# Mutating a nanobody against a dinitrogenase cofactor biosynthesis domain

Target, a Lachnospiraceae dinitrogenase iron-molybdenum cofactor biosynthesis domain-containing protein: MSYRIAIGTIDGVEVTEHFGQGKSFQILEIDQQSDEIRLLGSIEVVHSEHCGSGHDENLIQEKIQAFLDWNVIAVIVKQIGPRSERMVTKNGIEVLVFSGKIADGLDKIKKFYKRRIF

Starting nanobody (VHH): EVQLVESGGGLVQPGGSLRLSCAASGSGFRYLIMAWYRQAPGKGRELVAGIIGGRTTYYADSVKGRFTISRDNAKNTLYLQMNSLRPEDTAVYYCAFFGFSGSLDEEEEYWGQGTLVTVSS

Predicted starting complex, target first:
């Protein structure tokens, strides 16, 4: 059994991104049985200044669509505002706030699932 | 606080069907796992079916092909459709919701009171 997590990160080591302003996410797949973690790809969201009336909502929706396309179940970010959080969770993606090393955050998620389903 | 209320249990003959419902209420509703568990008298609690991250379904081998888990997001309700019921399916069925309280440092779990399913000829 495997599942996919999006991580707001610019360096691939720590959770660095606030959701609203963050443009860089890594997509990781965790195999619960083997504990193997695979980097599947990344998301780089491009913000155009030319769409000056462009809403934070458009940027948020672009991120959400990318998460849906990757079949992500949760996103880990350093911080998120209430509106963005509601938009993400409305689409069936959990938002998890965490600061620190990505490996530590993933360890918590792996243990969480092992205690309950796997 | 989240409150979970199960309904739909009862007495049914082997081969019959039941649909369990779990209504969720309260604020701050977030879940990485939504699941049905069951506990037969004198036995440990076991996972029956789960929805992981709102999308991926999991079934115990003993119920695959007979039970279907589903969710109605608009009504915050979790369902378990149980078909081709057998005497060994007799148990108290619990719904459970698990997640984190805003941070990976605080896990949350919520359980219903349970609903009895009896399969007997």
């Amino acid at each position: 059994m495997s599942y996919r997590i999006a991580i707001g990160t610019i360096d691939g080591v720590e959770v660095t991104e606030h959701f609203g302003q963050g443009k860089s996410f890594q997509i990781l797949e965790i195999d619960q049985q083997s504990d193997e973690i695979r980097l599947l790809g990344s998301i780089e969201v491009v913000h155009s200044e030319h769409c000056g009336s462009g809403h934070d909502e458009n940027l948020i929706q672009e991120k959400i669509q990318a998460f849906l396309d990757w079949n992500v179940i949760a996103v880990i970010v350093k911080q998120i505002g209430p509106r963005s959080e509601r938009m993400v969770t409305k689409n069936g993606i959990e938002v998890l706030v965490f600061s620190g090393k990505i490996a530590d955050g993933l360890d918590k998620i792996k243990k969480f699932y092992k205690r309950r389903i796997f | 606080e989240v409150q979970l209320v199960e309904s739909g249990g009862g007495l049914v003959q082997p081969g019959g069907s039941l649909r369990l419902s779990c209504a969720a209420s309260g604020s701050g509703f977030r879940y990485l796992i939504m699941a049905w568990y069951r506990q037969a008298p004198g036995k440990g609690r076991e996972l029956v079916a789960g929805i992981i991250g709102g999308r991926t379904t999991y079934y115990a081998d003993s119920v695959k092909g007979r039970f279907t888990i589903s969710r109605d997001n608009a009504k915050n309700t979790l369902y378990l459709q149980m078909n081709s019921l057998r005497p060994e399916d007799t148990a108290v069925y619990y719904c459970a919701f698990f997640g984190f309280s805003g941070s990976l440092d605080e896990e949350e779990e919520y359980w219903g009171q349970g609903t009895l399913v009896t399969v007997s000829s």

The site on the target comprised a strand running from E94 to F98, a helical surface bearing I109, F112, Y113, R115 and R116, and nearby residues including E85 and both chain ends. Nanobody positions are numbered sequentially, without an antibody scheme. Every structure and outcome here came from computation, not experiment. Each trial was compared with the baseline, the best design up to that point.

## Trial 1

S103->V/L104->Q changed CDR3, where S103 grazed target V97 and L104 nestled among target L96, F98, G105, K108 and I109. The result was a large predicted loss. V103 remained peripheral, and Q104 only brushed target K108. A polar amide probably suited this largely hydrophobic pocket poorly, although neither mutation was tested alone.

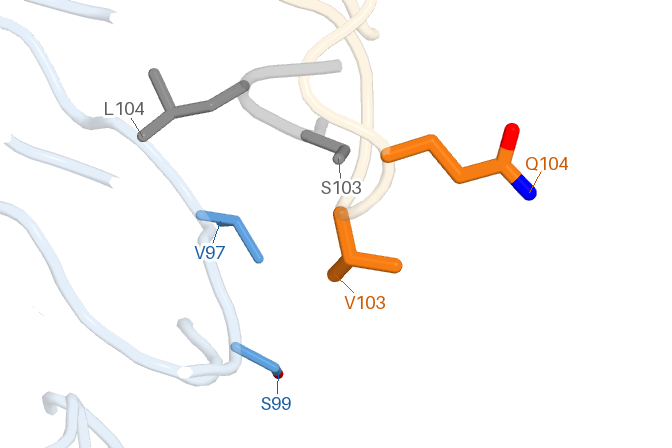
L104->Q/S103->V near target V97 and S99, with the old binder overlaid on the new pose (old side chains gray, new orange, target blue). Here and below, any dashes link polar atoms that lie close in one sampled model; the discussion ignores those that don't recur across predictions.

## Trial 2

G53->A/F98->R altered a CDR2 glycine near target I73, G92 and Y113, and a CDR3 ring resting on target F112 and R116. The variant underperformed in silico. A53 met target I73, while R98 kept the ring's partners but brought positive charge close to target R115 and R116, suggesting repulsion.

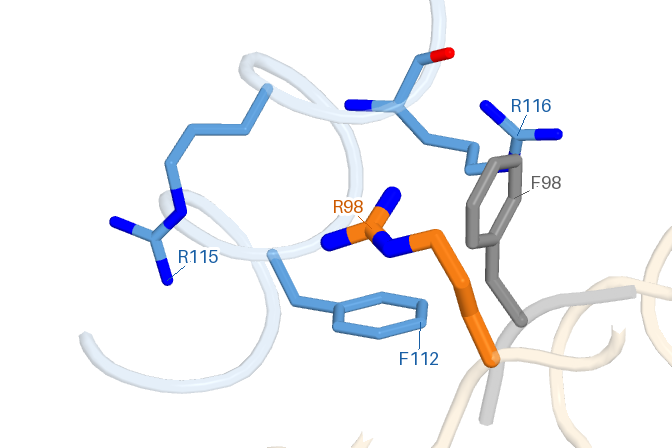
Binder F98->R beside target F112, R115 and R116.

## Trial 3

G102->S/L104->G replaced a CDR3 glycine skimming target V97 and the pocket-filling leucine. Predicted affinity was lower. S102 still hardly touched the target, and G104 made a backbone hydrogen bond to target K108. Emptying the pocket was the likely cost, though the serine may have contributed.

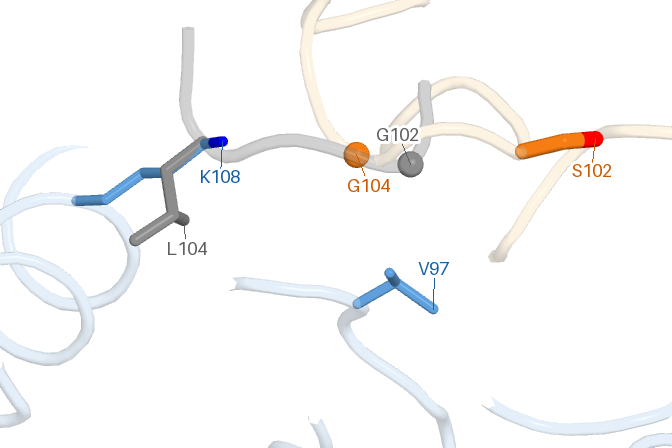
L104->G/G102->S with target V97 and K108, the old binder overlaid on the new pose.

## Trial 4

I33->L/Y58->P changed a CDR1 residue lying against target F112, Y113, R116 and I117, and a CDR2 ring touching target M1 and I117. The pair gave a predicted gain and became the baseline.

L33 retained target R116 and I117, while P58 scarcely reached M1. Elsewhere, binder R30 met target T89, binder L32 met target I73, and binder G102 formed a backbone hydrogen bond with target V97. The loops may have settled more favorably, but this trial could not separate the two mutations.

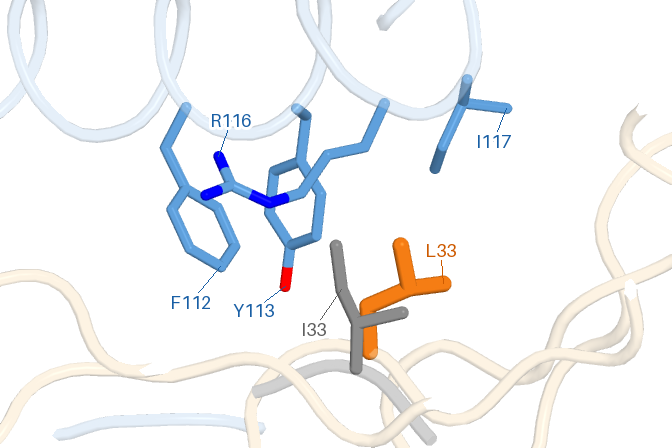
I33->L among target F112, Y113, R116 and I117.

## Trial 5

I52->L moved a side-chain branch in CDR2, where isoleucine contacted target M1, Y113 and I117. Predicted affinity fell sharply. L52 touched target I73 and Y113 instead, and binder L32 lost its backbone hydrogen bond to target Y113. Since both residues are similarly hydrophobic, shape was probably what mattered.

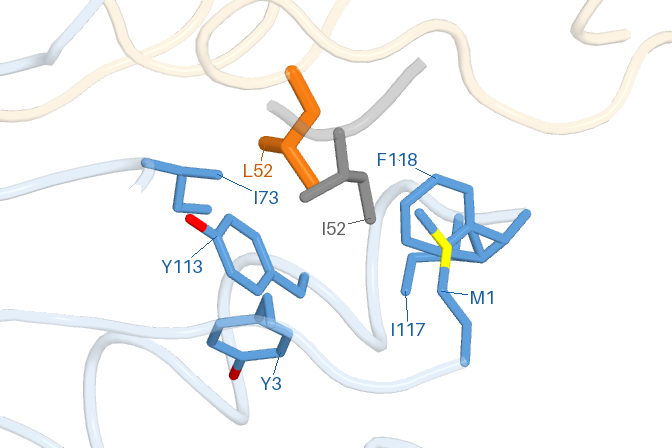
I52->L with target M1, Y3, I73, Y113, I117 and F118.

## Trial 6

F100->D/G102->D put two acids into CDR3. F100 had covered target L96 and F112, and G102 had bonded to the backbone of target V97. The variant underperformed badly in silico, and no reliable pose emerged. Burying charge against a hydrophobic surface was a plausible penalty, but there were no trustworthy contacts to check.

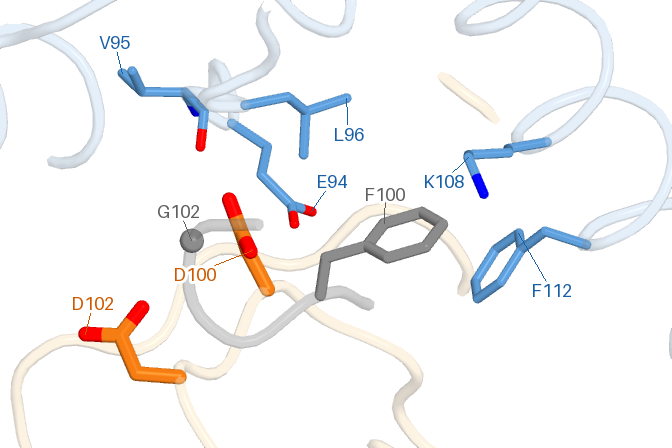
F100->D/G102->D overlaid on the earlier pose, with target E94, V95, L96, K108 and F112.

## Trial 7

E107->W replaced a CDR3 glutamate that leaned on target F112 and formed salt bridges with target R115 and R116. A large predicted loss followed, and the binder could not be placed with confidence. Tryptophan cannot balance those arginines' charge, and its bulk may have added to the problem.

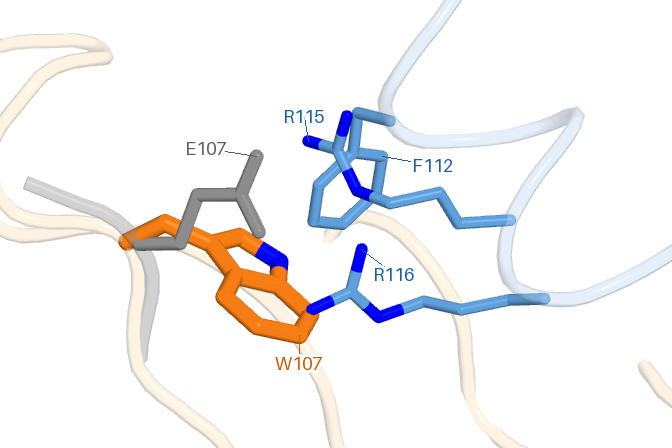
E107->W overlaid on the earlier pose, with target F112, R115 and R116.

## Trial 8

F98->W enlarged the binder ring lying on target F112 and R116. Predicted affinity was much lower. W98 kept both partners, but the pose shifted and CDR1 lost contacts, including the hydrogen bond from L32 to target Y113. The larger ring apparently could not fit without displacing the binder.

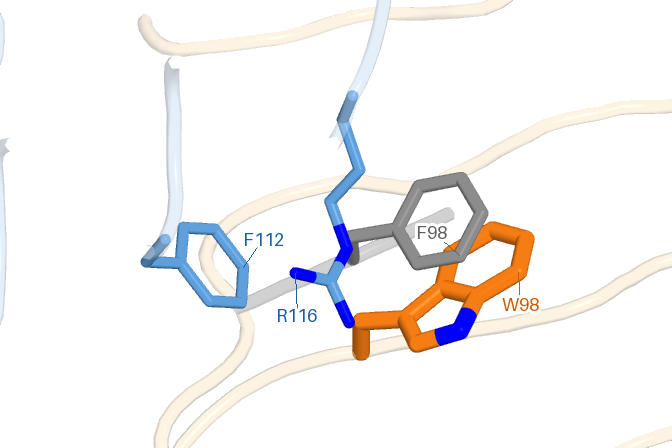
Binder F98->W against target F112 and R116.

## Trial 9

L32->F/L104->Y made two leucines aromatic. L32 in CDR1 had touched target I73, E94, F112 and Y113, while L104 occupied its pocket. This brought a large predicted loss. F32 kept the backbone bond to target Y113, but Y104 lost most of the pocket, touching target L96 and V97 and hydrogen bonding to E85. Tyrosine may have been too large or polar for the leucine's place.

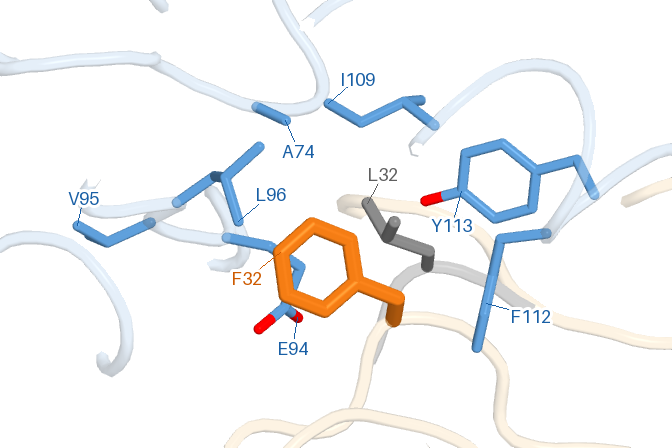
L32->F amid target A74, E94, V95, L96, I109, F112 and Y113.

## Trial 10

R30->L/E107->S removed two charges: R30 in CDR1 had paired with target E85, and E107 with target R115 and R116. In silico, the variant fell far below the baseline. L30 merely grazed target T89 and E94, and S107 kept only target F112. The missing salt bridges offered the simplest explanation.

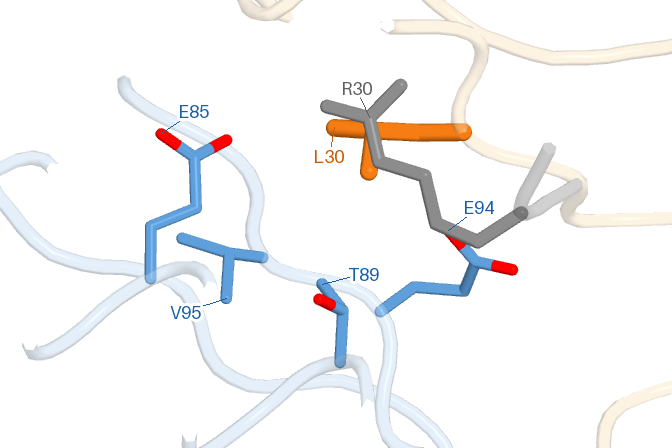
R30->L with target E85, T89, E94 and V95, the old binder overlaid on the new pose.

## Trial 11

F100->L exchanged the CDR3 ring on target L96 and F112 for an aliphatic side chain. Predicted affinity was about the same, and the baseline stayed. L100 contacted target I109 and F112, suggesting that a sizeable hydrophobe could serve here without being aromatic.

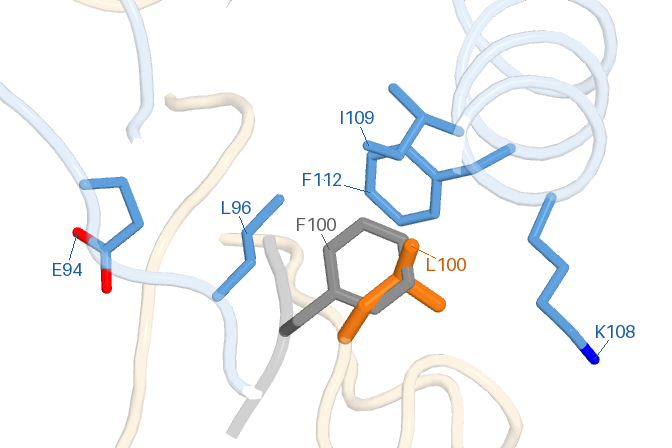
F100->L with target E94, L96, K108, I109 and F112.

## Trial 12

F98->H/E107->A changed two binder residues touching target F112 and R116, the glutamate also pairing with target R115. The predicted loss was large, with no dependable pose. Losing the acid while making the ring more polar probably spoiled the match to this helix, though the shares remained unknown.

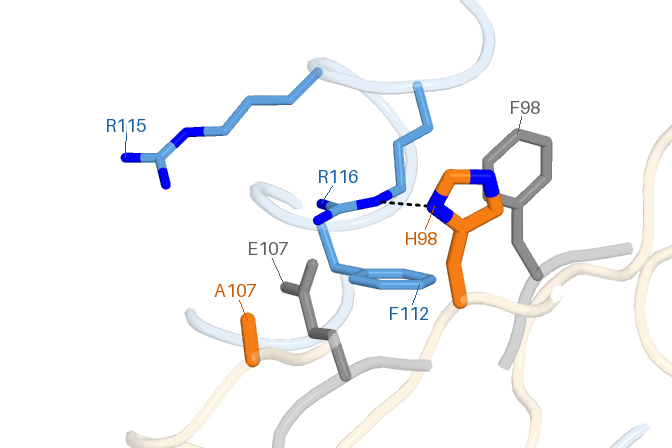
Binder F98->H/E107->A with target F112, R115 and R116.

## Trial 13

P58->F replaced the CDR2 proline that only skimmed target M1. It outperformed the baseline in silico and was carried forward. F58 lay against target M1 and I117, as the original tyrosine had, and binder R55 gained contact with target I73 and hydrogen bonds to the backbones of V72 and G92. The ring likely helped by covering hydrophobic surface at the target's chain ends.

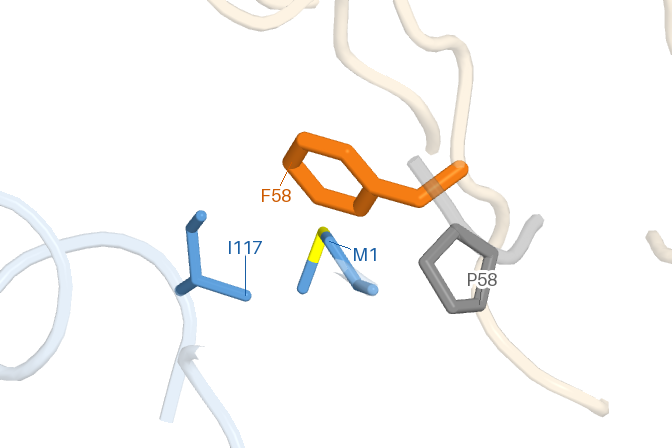
P58->F beside target M1 and I117.

## Trial 14

F100->V/L104->F shrank the residue on target L96 and F112 and enlarged the pocket leucine, whose backbone also bonded to target V97. Predicted affinity dropped steeply. V100 kept only target F112. F104 stayed at the pocket, but both it and binder G102 lacked the earlier bonds to target V97. The redistributed bulk may have pried CDR3 from the strand.

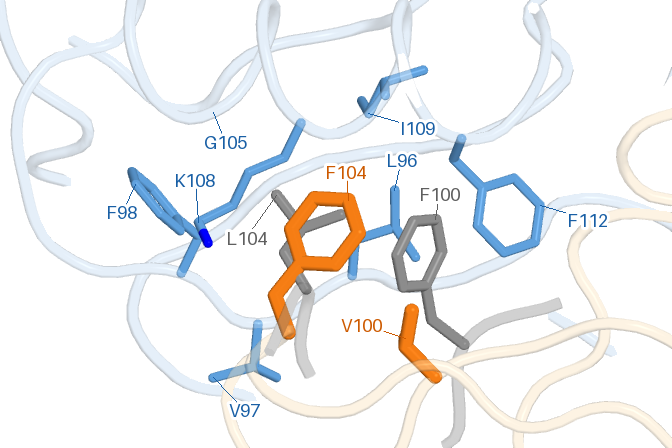
L104->F/F100->V with target L96, V97, F98, G105, K108, I109 and F112.

## Trial 15

R30->I/E107->M substituted hydrophobes for the partners of target E85 and of target R115 and R116, respectively. The outcome was a predicted loss. I30 rested on target G92 and E94, and M107 on target F112, but this packing apparently could not make up for the salt bridges.

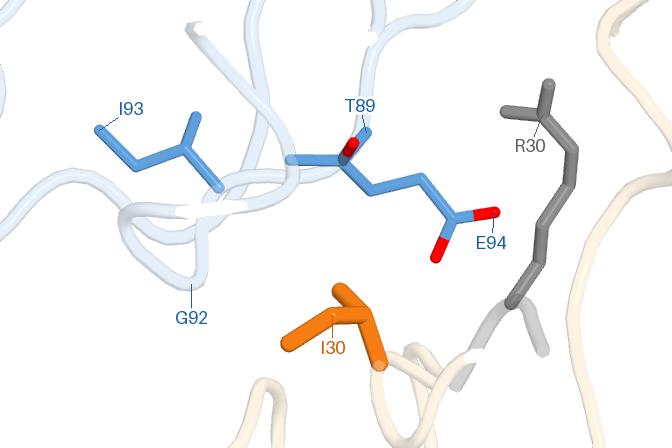
R30->I with target T89, G92, I93 and E94, the old binder overlaid on the new pose.

## Trial 16

F29->S/Y31->H changed two CDR1 aromatics. F29 had brushed target E94, to which Y31 made a backbone hydrogen bond. Predicted affinity was higher, and both mutations entered the baseline. S29 and H31 made the same contacts as before, while binder F58 additionally reached target F118. The local contacts did not explain the gain.

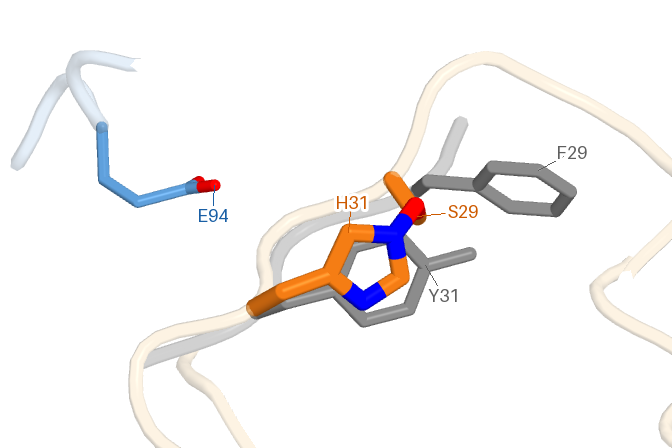
Y31->H/F29->S near target E94.

## Trial 17

F98->L/S103->V altered the binder ring on target F112 and R116 and the serine now resting on target V97. There was essentially no predicted change, and neither mutation was kept. L98 held both partners, while V103 only grazed its own. Leucine seemed an adequate stand-in for the ring, unless the two effects cancelled.

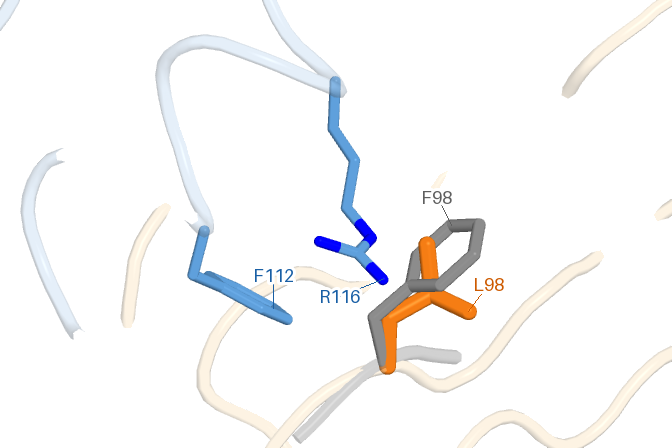
Binder F98->L against target F112 and R116.

## Trial 18

L33->I restored the starting residue where leucine touched target F112, R116 and I117. The reversion underperformed by a wide margin in silico. I33 added target Y113, but binder R30, I52 and R55 lost contacts with target E94, Y3 and G92, respectively. Branching nearer the backbone may have disturbed the surrounding fit. This single change supported a role for leucine in the predicted gain of trial 4.

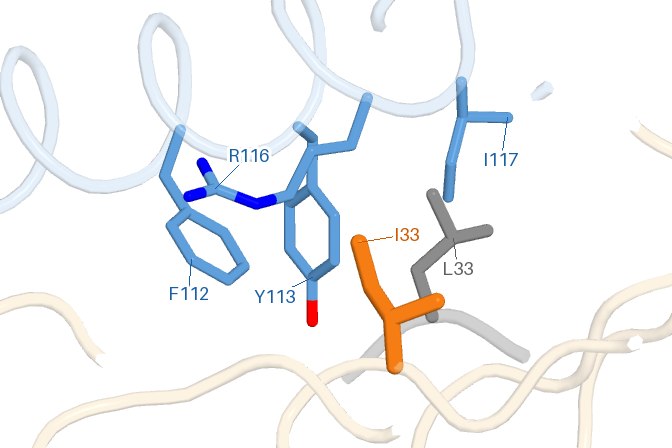
L33->I among target F112, Y113, R116 and I117.

## The final design

The best design came from trial 16 and carried F29->S/Y31->H/I33->L/Y58->F. It far outperformed the start in silico, with a confidently modelled interface.

Final sequence: EVQLVESGGGLVQPGGSLRLSCAASGSGSRHLLMAWYRQAPGKGRELVAGIIGGRTTFYADSVKGRFTISRDNAKNTLYLQMNSLRPEDTAVYYCAFFGFSGSLDEEEEYWGQGTLVTVSS

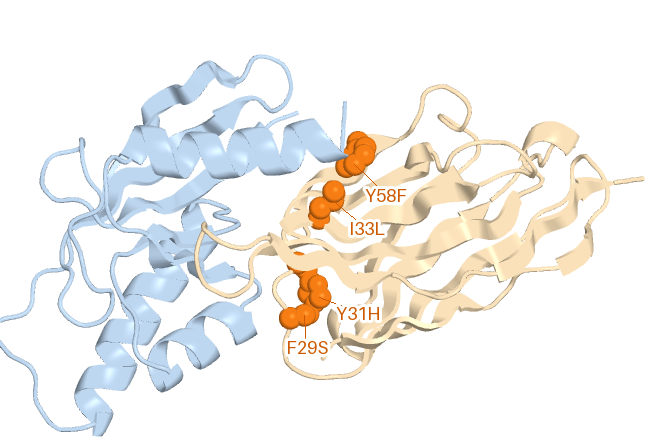
The final complex, with the target pale blue, the binder pale orange and side chains that differ from the start as orange spheres.

## What the target wanted

The predictions favored a closely fitted hydrophobic core flanked by complementary charges. In CDR3, that meant leucine at 104 in the pocket between strand and helix, phenylalanine or leucine at 98 and 100 against target F112, and backbone bonds from 102 and 104 to target V97. Elsewhere on the binder, they favored leucine at 33, isoleucine at 52 and phenylalanine over proline at 58, with L32 keeping its bond to target Y113. Binder S29 and H31 were favored as a pair, for unclear reasons.

The preferred charges were glutamate at binder 107, facing target R115 and R116, and probably arginine at 30, facing target E85, though R30 was never changed alone.

The predictions argued against variants that removed those salt bridges, put polar or charged residues into the core, emptied the pocket, or enlarged binder positions 98 or 104. Even exchanging leucine and isoleucine could bring a large predicted loss, so side-chain shape deserved as much care as hydrophobicity.